The target is a PA14 domain-containing protein from a Poribacteria bacterium.

Target sequence: MVTREWLVETETPHTVRVDHWSTWSGKIHIYVDDELIFERRSKLSDTGVEHRFKVDGLPYIIRILYRTWHYEYELWVDGKLQ

Starting nanobody, numbered sequentially along the chain: QVQLVESGGGVVQPGRSLRLSCAASGSVSSINKMGWYRQAPGKQRELVASIRIDDGSTNYADSVKGRFTISRDNSKNTMYLQMNSLKPEDTAVYYCYAKQYIYYSPDEVEVYTYWGQGTQVTVSS

In silico complex, binder last:
């Protein structure tokens, strides 16, 4: 299981966390301020995962990019990579 | 929209106690977490305590553990912060906050943070 966490320093600070069980289940959990907001399993056809949500009116995007030998984890807030 | 109104701040001597209250009104049905931040002059706002609405679990800053207690009255949508053994370094404006998680669908959520106006707590001899 891989855990990736961001501290987003907007006017109200927020934490965003991704837990990814990249072996076996391919399960993904996304947390905002320690509250589970999204749960999904990876599919065989997936080339990545993208999940969009809003926090205090700003658009957030979580991307999990499936690379040849690893996964990359991105958080975008209002168009800006964190 | 959610409105938060704090009360209970004041001036007290070191070692004394205060109880802060935060009343929530408006669209309160999906408030998931409430708590307190504080900000002293020239410092960043810091988390003091929080409470989850669904299970009552609490979290405290290390600087207040054992002295402060957060609690909630579900019937009144009111949260309390009991502050015992107050120290001069507890002097700050205390802000109530609430978090609301609104699910438009299983895959679509918006998270809102609401703040009160703040209440001054001053601890001095």
């Amino acid at each position: 299981m891989v855990t990736r966490e961001w501290l987003v320093e907007t006017e109200t600070p927020h934490t965003v966390r991704v837990d990814h069980w990249s072996t076996w289940s391919g399960k993904i959990h996304i947390y905002v301020d320690d509250e589970l907001i999204f749960e999904r399993r990876s599919k065989l056809s997936d080339t990545g995962v993208e999940h969009r949500f809003k926090v205090d009116g700003l658009p957030y995007i979580i991307r999990i990019l499936y690379r040849t030998w690893h996964y990359e984890y991105e958080l975008w807030v209002d168009g800006k990579l964190q | 929209q959610v409105q938060l109104v704090e009360s209970g701040g004041g001036v007290v001597q070191p070692g004394r106690s205060l109880r802060l209250s935060c009343a929530a009104s408006g669209s309160v049905s999906s408030i998931n977490k409430m708590g307190w931040y504080r900000q002293a002059p020239g410092k960043q706002r810091e988390l003091v305590a929080s409470i989850r609405i669904d299970d009552g679990s609490t979290n405290y800053a290390d600087s207040v553990k054992g002295r402060f207690t957060i609690s909630r009255d579900n019937s009144k949508n009111t949260m309390y912060l009991q502050m015992n053994s107050l120290k001069p370094e507890d002097t700050a404006v205390y802000y109530c906050y609430a978090k609301q998680y609104i699910y438009y669908s299983p895959d679509e959520v918006e998270v809102y943070t609401y703040w009160g106006q703040g209440t001054q707590v001053t601890v001095s001899s």

All structures and binding effects here are computed rather than measured, and the predictions may be mistaken.

## Mutant 1

Three replacements in the binder's CDR3 loop, valine 109 to asparagine, valine 111 to glutamine and tyrosine 112 to asparagine, are predicted to diminish binding sharply. In the starting design, Val109 rests against target Ile37 and Val111 against target Val32 and Val55, while Tyr112 only grazes target Asp56. The mutant has no reliable modelled placement, perhaps because polar amides suit this hydrophobic patch poorly. The start remains the working design.

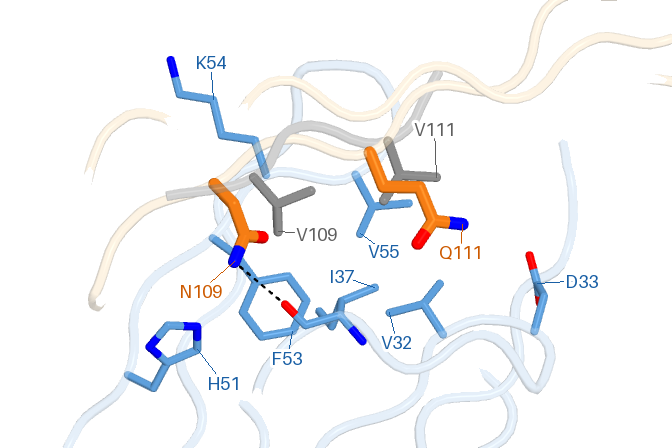
Valine 109 to asparagine and valine 111 to glutamine near target Val32, Ile37 and Val55, with old side chains gray, new ones orange and target residues blue. In every panel, a dashed line is a polar contact in that particular model; the discussion ignores those that don't recur across predictions.

## Mutant 2

Changing tyrosine 101 to histidine and valine 109 to isoleucine is expected to hurt greatly. Both original CDR3 residues touch target Ile37, and Tyr101 also lies against target Glu35 and hydrogen-bonds to the backbone of target Val32. Histidine is smaller and more polar, and isoleucine needs more room, but without a dependable pose neither can be singled out.

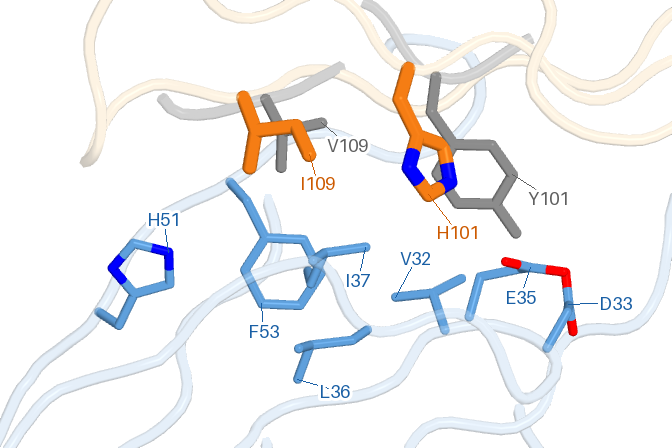
Tyrosine 101 to histidine and valine 109 to isoleucine near target Val32, Glu35 and Ile37.

## Mutant 3

On its own, tyrosine 112 to phenylalanine is predicted to be helpful. The ring merely brushes target Asp56 with or without its hydroxyl, so the contacts do not explain the gain. Phe112 enters the working design.

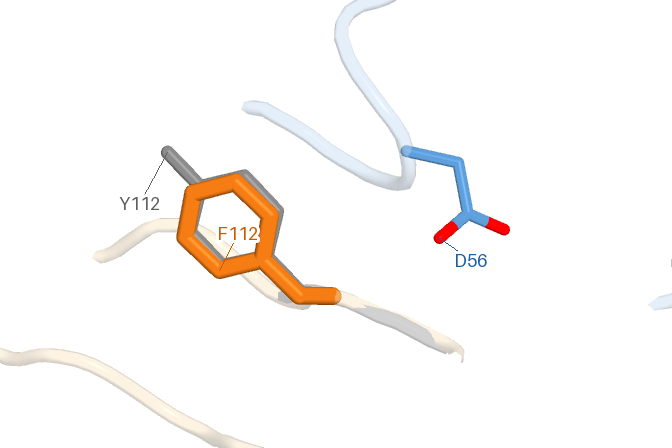
Tyrosine 112 to phenylalanine beside target Asp56.

## Mutant 4

With lysine 33 to arginine in CDR1 and threonine 113 to asparagine in CDR3, the mutant ranks higher. Arg33 preserves the hydrogen bond to the backbone of target Asp33. Asn113 retains threonine's contact with target Thr12 and hydrogen bonds to target Asp56, and now also fits against that aspartate.

Elsewhere, binder Glu110 gains a hydrogen bond to the backbone of target Gly57, while binder Lys99 loses one to target His14. The closer fit at Asp56 may contribute, though the replacements are not tested separately. Both are kept.

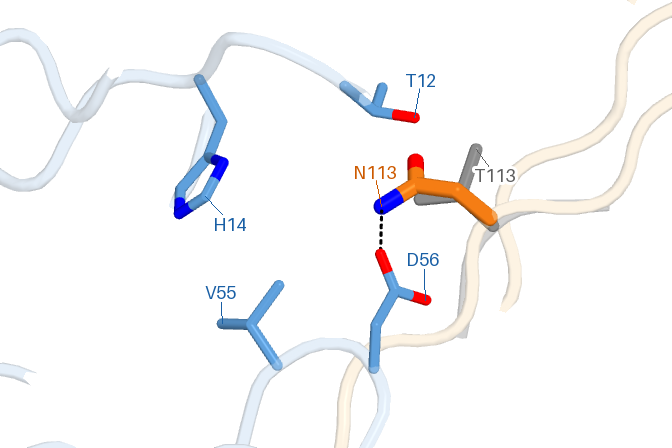
Threonine 113 to asparagine among target Thr12, His14, Val55 and Asp56.

## Mutant 5

Asparagine 32 to serine, tyrosine 103 to aspartate and aspartate 107 to glutamine are together predicted to be very harmful. In the working design, Asn32 of CDR1 hydrogen-bonds to target Glu35. In CDR3, Tyr103 covers target Ile37 and hydrogen-bonds to the backbone of target Leu36, while Asp107 meets target Phe38. The mutant's position is uncertain, and trading a ring for a charge beside Ile37 is one plausible cause.

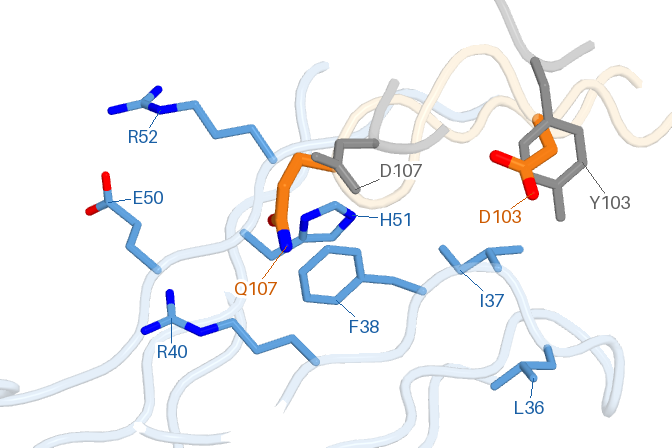
Tyrosine 103 to aspartate and aspartate 107 to glutamine, overlaid on the earlier pose near target Leu36, Ile37 and Phe38.

## Mutant 6

The single replacement valine 111 to lysine ranks far lower. Valine sits against target Val32 and Val55, and its backbone hydrogen-bonds to the backbones of target Lys54 and Asp56, like a paired strand. No convincing complex emerges with lysine, probably because this site demands a compact hydrocarbon and cannot house a long, charged chain.

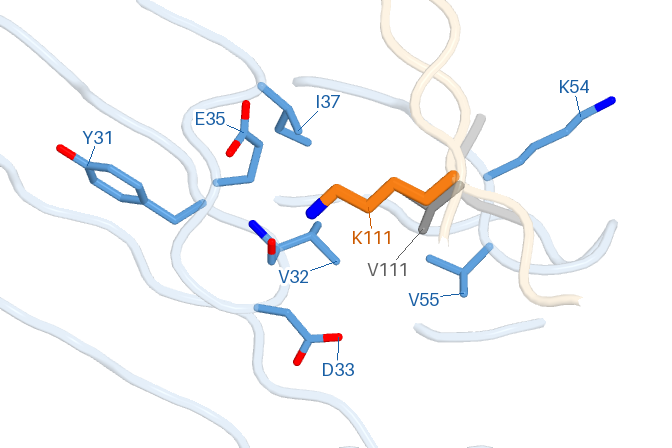
Valine 111 to lysine, overlaid on the earlier pose near target Val32, Lys54 and Val55.

## Mutant 7

Combining asparagine 32 to serine, tyrosine 101 to threonine and asparagine 113 to leucine is expected to hurt badly. Serine and threonine may be too short to reach target Glu35 and Ile37 as their predecessors do, and leucine's side chain cannot hydrogen-bond to target Asp56. These remain inferences, since the mutant cannot be placed reliably.

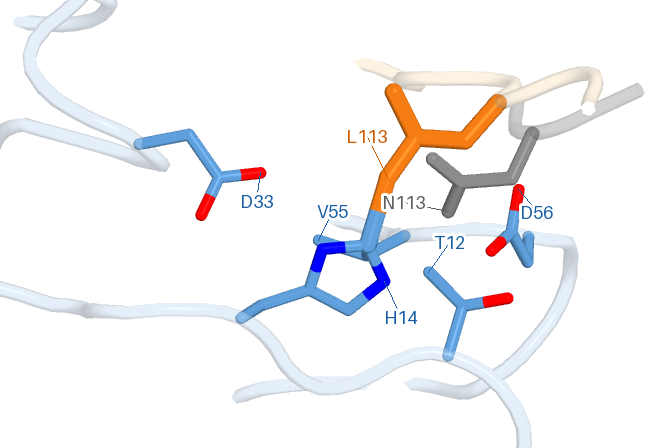
Asparagine 113 to leucine near target Thr12, His14 and Asp56.

## Mutant 8

Tyrosine 103 to asparagine, valine 111 to glycine and phenylalanine 112 to methionine are predicted to diminish binding severely. The binder gives up a ring over target Ile37 and the side chain against target Val32 and Val55, whereas Phe112 has little contact to lose. The shrunken hydrophobic surface could explain why no clear binding mode appears.

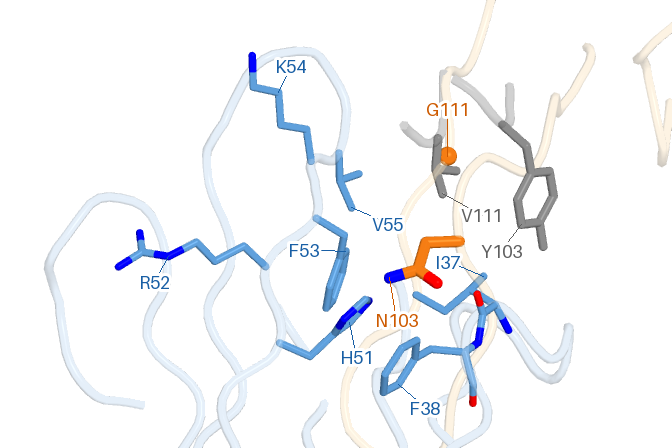
Tyrosine 103 to asparagine and valine 111 to glycine, overlaid on the earlier pose near target Ile37, Phe38 and Val55.

## Mutant 9

A mutant carrying tyrosine 97 to arginine, lysine 99 to glutamate and tyrosine 101 to arginine ranks much lower. Tyr97 only skims target Thr12, but Lys99 forms a salt bridge with target Asp33, which glutamate would tend to repel. Arginine at 101 also removes a ring from target Ile37. Either could matter, and the modelled complex is too uncertain to decide.

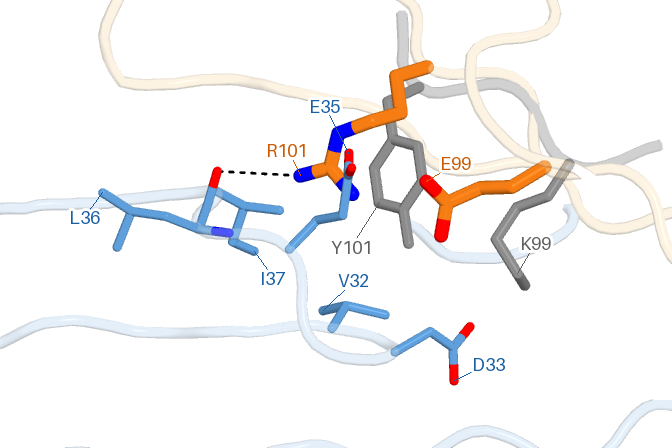
Lysine 99 to glutamate and tyrosine 101 to arginine near target Asp33, Glu35 and Ile37.

## Mutant 10

Changing tyrosine 103 to asparagine, aspartate 107 to tyrosine and asparagine 113 to glycine is predicted to be strongly harmful. The original residues meet target Ile37, Phe38 and Asp56, respectively. A new ring might suit Phe38, but any benefit appears outweighed by the side chains lost at 103 and 113, and no trustworthy pose results.

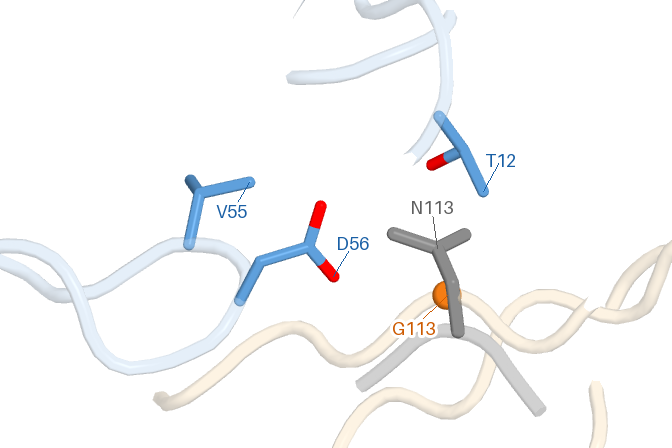
Asparagine 113 to glycine near target Thr12, Val55 and Asp56.

## Mutant 11

Asparagine 32 to phenylalanine, tyrosine 101 to glycine and tyrosine 103 to arginine are expected to hurt considerably. Both rings on target Ile37 disappear, along with the amide that hydrogen-bonds to target Glu35. Those losses may be why the binder finds no settled position.

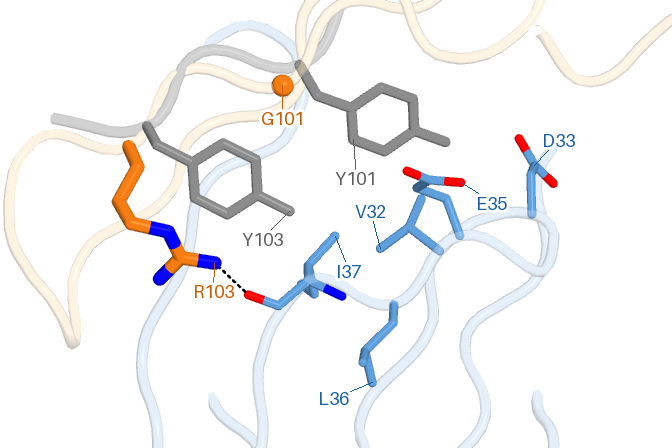
Tyrosine 101 to glycine and tyrosine 103 to arginine near target Glu35, Leu36 and Ile37.

## Mutant 12

Lysine 99 to arginine, tyrosine 103 to tryptophan and valine 111 to isoleucine are predicted to boost binding. Arg99 maintains the salt bridge with target Asp33. Trp103 stays on target Ile37, though without tyrosine's hydrogen bond to target Leu36. Ile111 preserves the contacts with target Val32 and Val55 and the backbone pairing.

Binder Asn32 and Tyr101 also lose their hydrogen bonds, to target Glu35 and Val32. Larger hydrophobic side chains may more than compensate, although no replacement can be credited alone. All three join the working design.

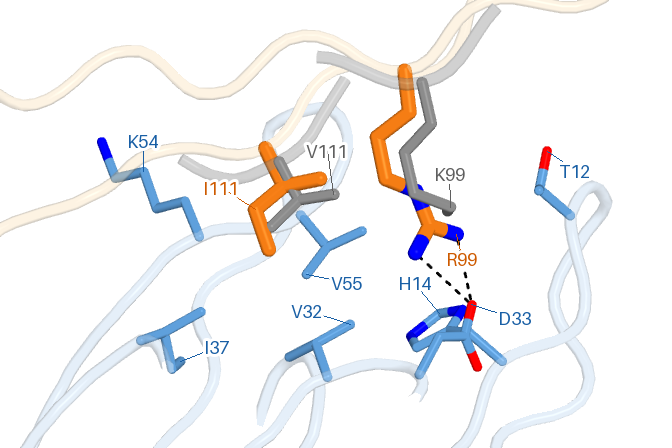
Lysine 99 to arginine and valine 111 to isoleucine near target Val32, Asp33 and Val55.

## Mutant 13

With arginine 99 to serine and tyrosine 101 to phenylalanine, the mutant ranks lower. Phe101 lies against target Glu35 and Ile37 just as tyrosine does, but Ser99 forfeits the salt bridge to target Asp33 and makes no lasting contact. Binder Asn32 regains its hydrogen bond to target Glu35, while binder Glu110 loses its bond to target Gly57. The cost may come from position 99, though the pair does not isolate it.

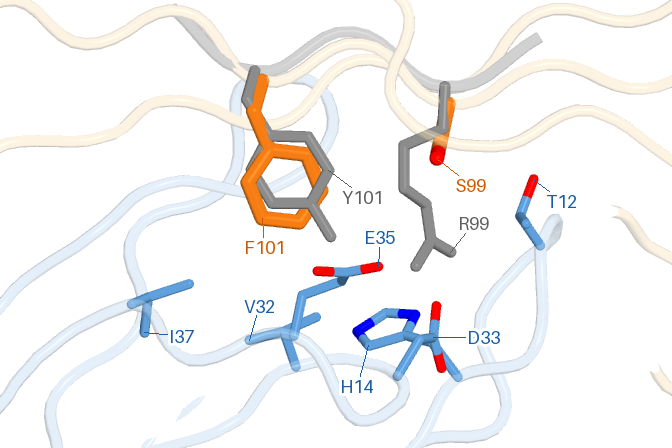
Arginine 99 to serine and tyrosine 101 to phenylalanine near target Asp33, Glu35 and Ile37.

## Mutant 14

Glutamate 110 to arginine and isoleucine 111 to proline are predicted to diminish binding drastically. Glu110 lies alongside target Lys54, where arginine would bring like charges together. Proline lacks a backbone amide hydrogen and would probably disrupt the strand pairing at 111. Either change could account for the absence of a credible pose.

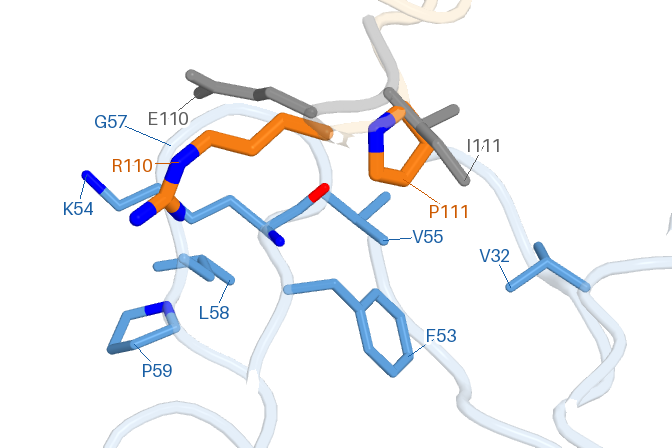
Glutamate 110 to arginine and isoleucine 111 to proline, overlaid on the earlier pose near target Lys54, Val55 and Gly57.

## Mutant 15

Returning arginine 33 to lysine while changing tryptophan 103 to phenylalanine is expected to hurt. Arg33 by now forms a salt bridge with target Glu35, and lysine does the same. Phe103, however, scarcely reaches target Ile37. Binder Val109 also loses touch with that residue, as does binder Tyr101 with target Glu35. The smaller ring seems the likelier cause.

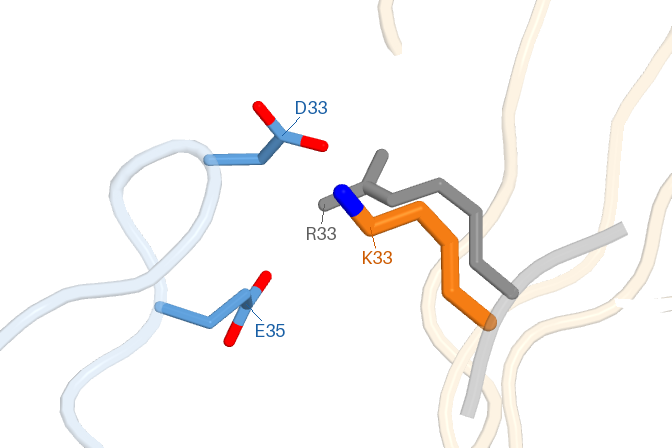
Arginine 33 to lysine near target Asp33 and Glu35.

## Mutant 16

Arginine 33 to glycine, tyrosine 97 to phenylalanine and tyrosine 101 to aspartate together rank far lower. Phenylalanine keeps a ring where Tyr97 now meets target Thr12. Glycine, however, removes a salt bridge to target Glu35, and aspartate brings a negative charge toward that same glutamate. The pose is unreliable, so repulsion is only a possible explanation.

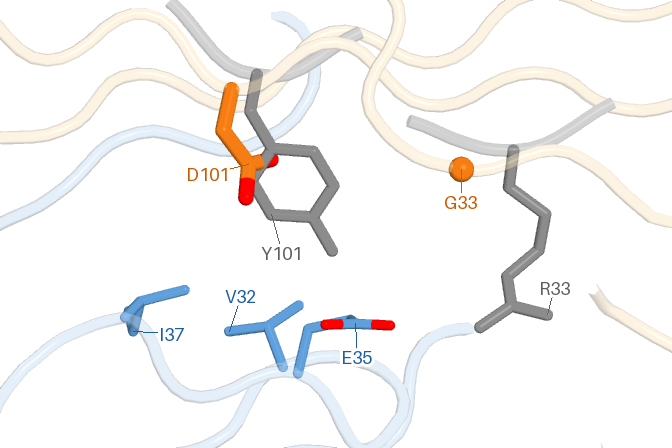
Arginine 33 to glycine and tyrosine 101 to aspartate near target Val32, Glu35 and Ile37.

## Mutant 17

The combination of arginine 99 to threonine, tyrosine 101 to phenylalanine and glutamate 108 to aspartate is expected to help. Thr99 abandons the salt bridge to target Asp33 and lightly touches target His14. Phe101 keeps its place on target Glu35 and Ile37, and residue 108 has no persistent contact in either form.

Binder Asn32 now nestles against target Glu35 and hydrogen-bonds to it, and binder Asn113 gains a hydrogen bond to target His14. Binder Val109 and Glu110 lose their bonds to the backbone of target Lys54 and Gly57, respectively.

The salt bridge at 99 thus appears dispensable. Mutant 13 also carries Phe101, so the difference lies with threonine, Asp108 or both, though the contacts do not say which. All three replacements are carried forward.

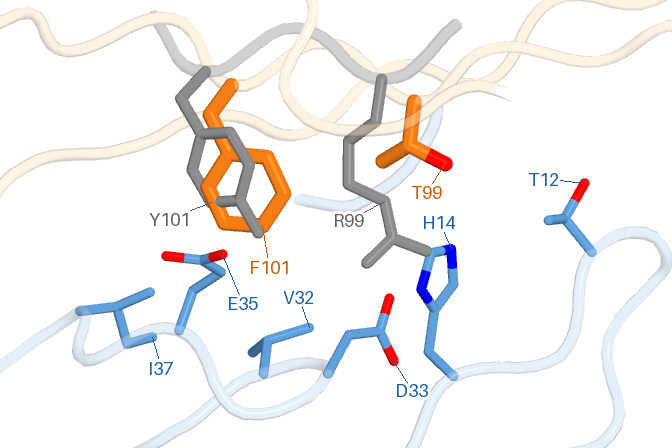
Arginine 99 to threonine and tyrosine 101 to phenylalanine near target His14, Asp33, Glu35 and Ile37.

## Mutant 18

Isoleucine 111 to leucine is predicted to be harmful. Leucine keeps the backbone pairing and the contact with target Val55, but touches target His14 in place of Val32. Binder Val109 and Glu110 recover their hydrogen bonds, yet binder Asn32 and Asp107 no longer fit against target Glu35 and Phe38, and binder Asp54 comes close to the like-charged Glu35. Branching near the backbone, shared by valine and isoleucine, probably suits this site better.

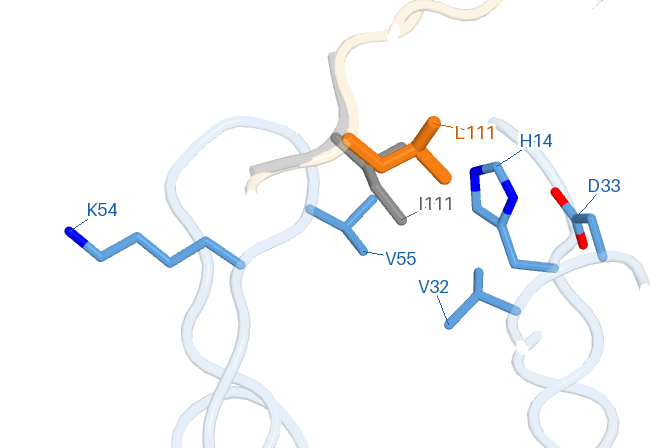
Isoleucine 111 to leucine among target His14, Val32, Lys54 and Val55.

## What the predictions favor

Mutant 17 is the best design overall, ranking far above the start with a confidently modelled interface. It differs from the start by Arg33, Thr99, Phe101, Trp103, Asp108, Ile111, Phe112 and Asn113.

Final sequence: QVQLVESGGGVVQPGRSLRLSCAASGSVSSINRMGWYRQAPGKQRELVASIRIDDGSTNYADSVKGRFTISRDNSKNTMYLQMNSLKPEDTAVYYCYATQFIWYSPDDVEIFNYWGQGTQVTVSS

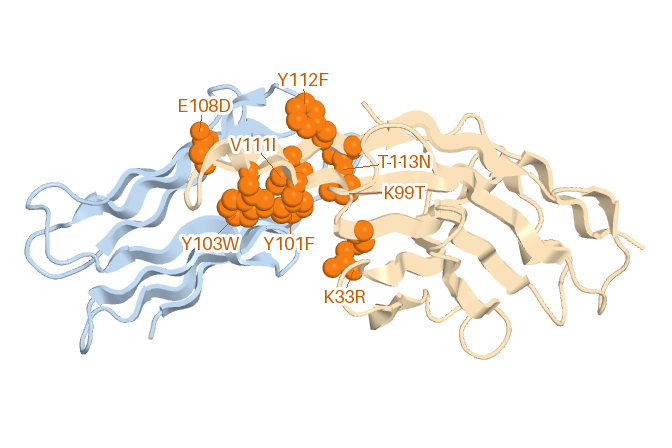
The final complex, with the target pale blue, the binder pale orange and side chains that differ from the start as orange spheres.

The predictions favor a CDR3 that pairs with the target's backbone at Lys54 and Asp56 and covers the neighboring hydrophobic patch. The clearest preference is at binder position 111, where isoleucine or valine fits target Val32 and Val55. Around target Ile37, the favored binder residues are an aromatic ring at 101, a large ring such as tryptophan at 103, and valine at 109.

Polar groups line the edges. Binder Asn113 hydrogen-bonds to target His14 and Asp56, binder Asn32 and Arg52 engage target Glu35, and binder Asp107 and Glu110 lie against target Phe38 and Lys54. From the binder's framework, Tyr37, Arg45 and Trp115 meet target Pro13, Glu11 and Thr12, respectively, though these positions are never varied. Binder position 99 need not be charged, and phenylalanine is preferred to tyrosine at 112.

The predictions disfavor lysine and, less strongly, leucine at binder position 111. On the weaker evidence of combined replacements, they also argue against glycine or proline there, losing the rings at 101 and 103, removing the polar side chain at 113, and placing like charges near target Asp33, Glu35 or Lys54.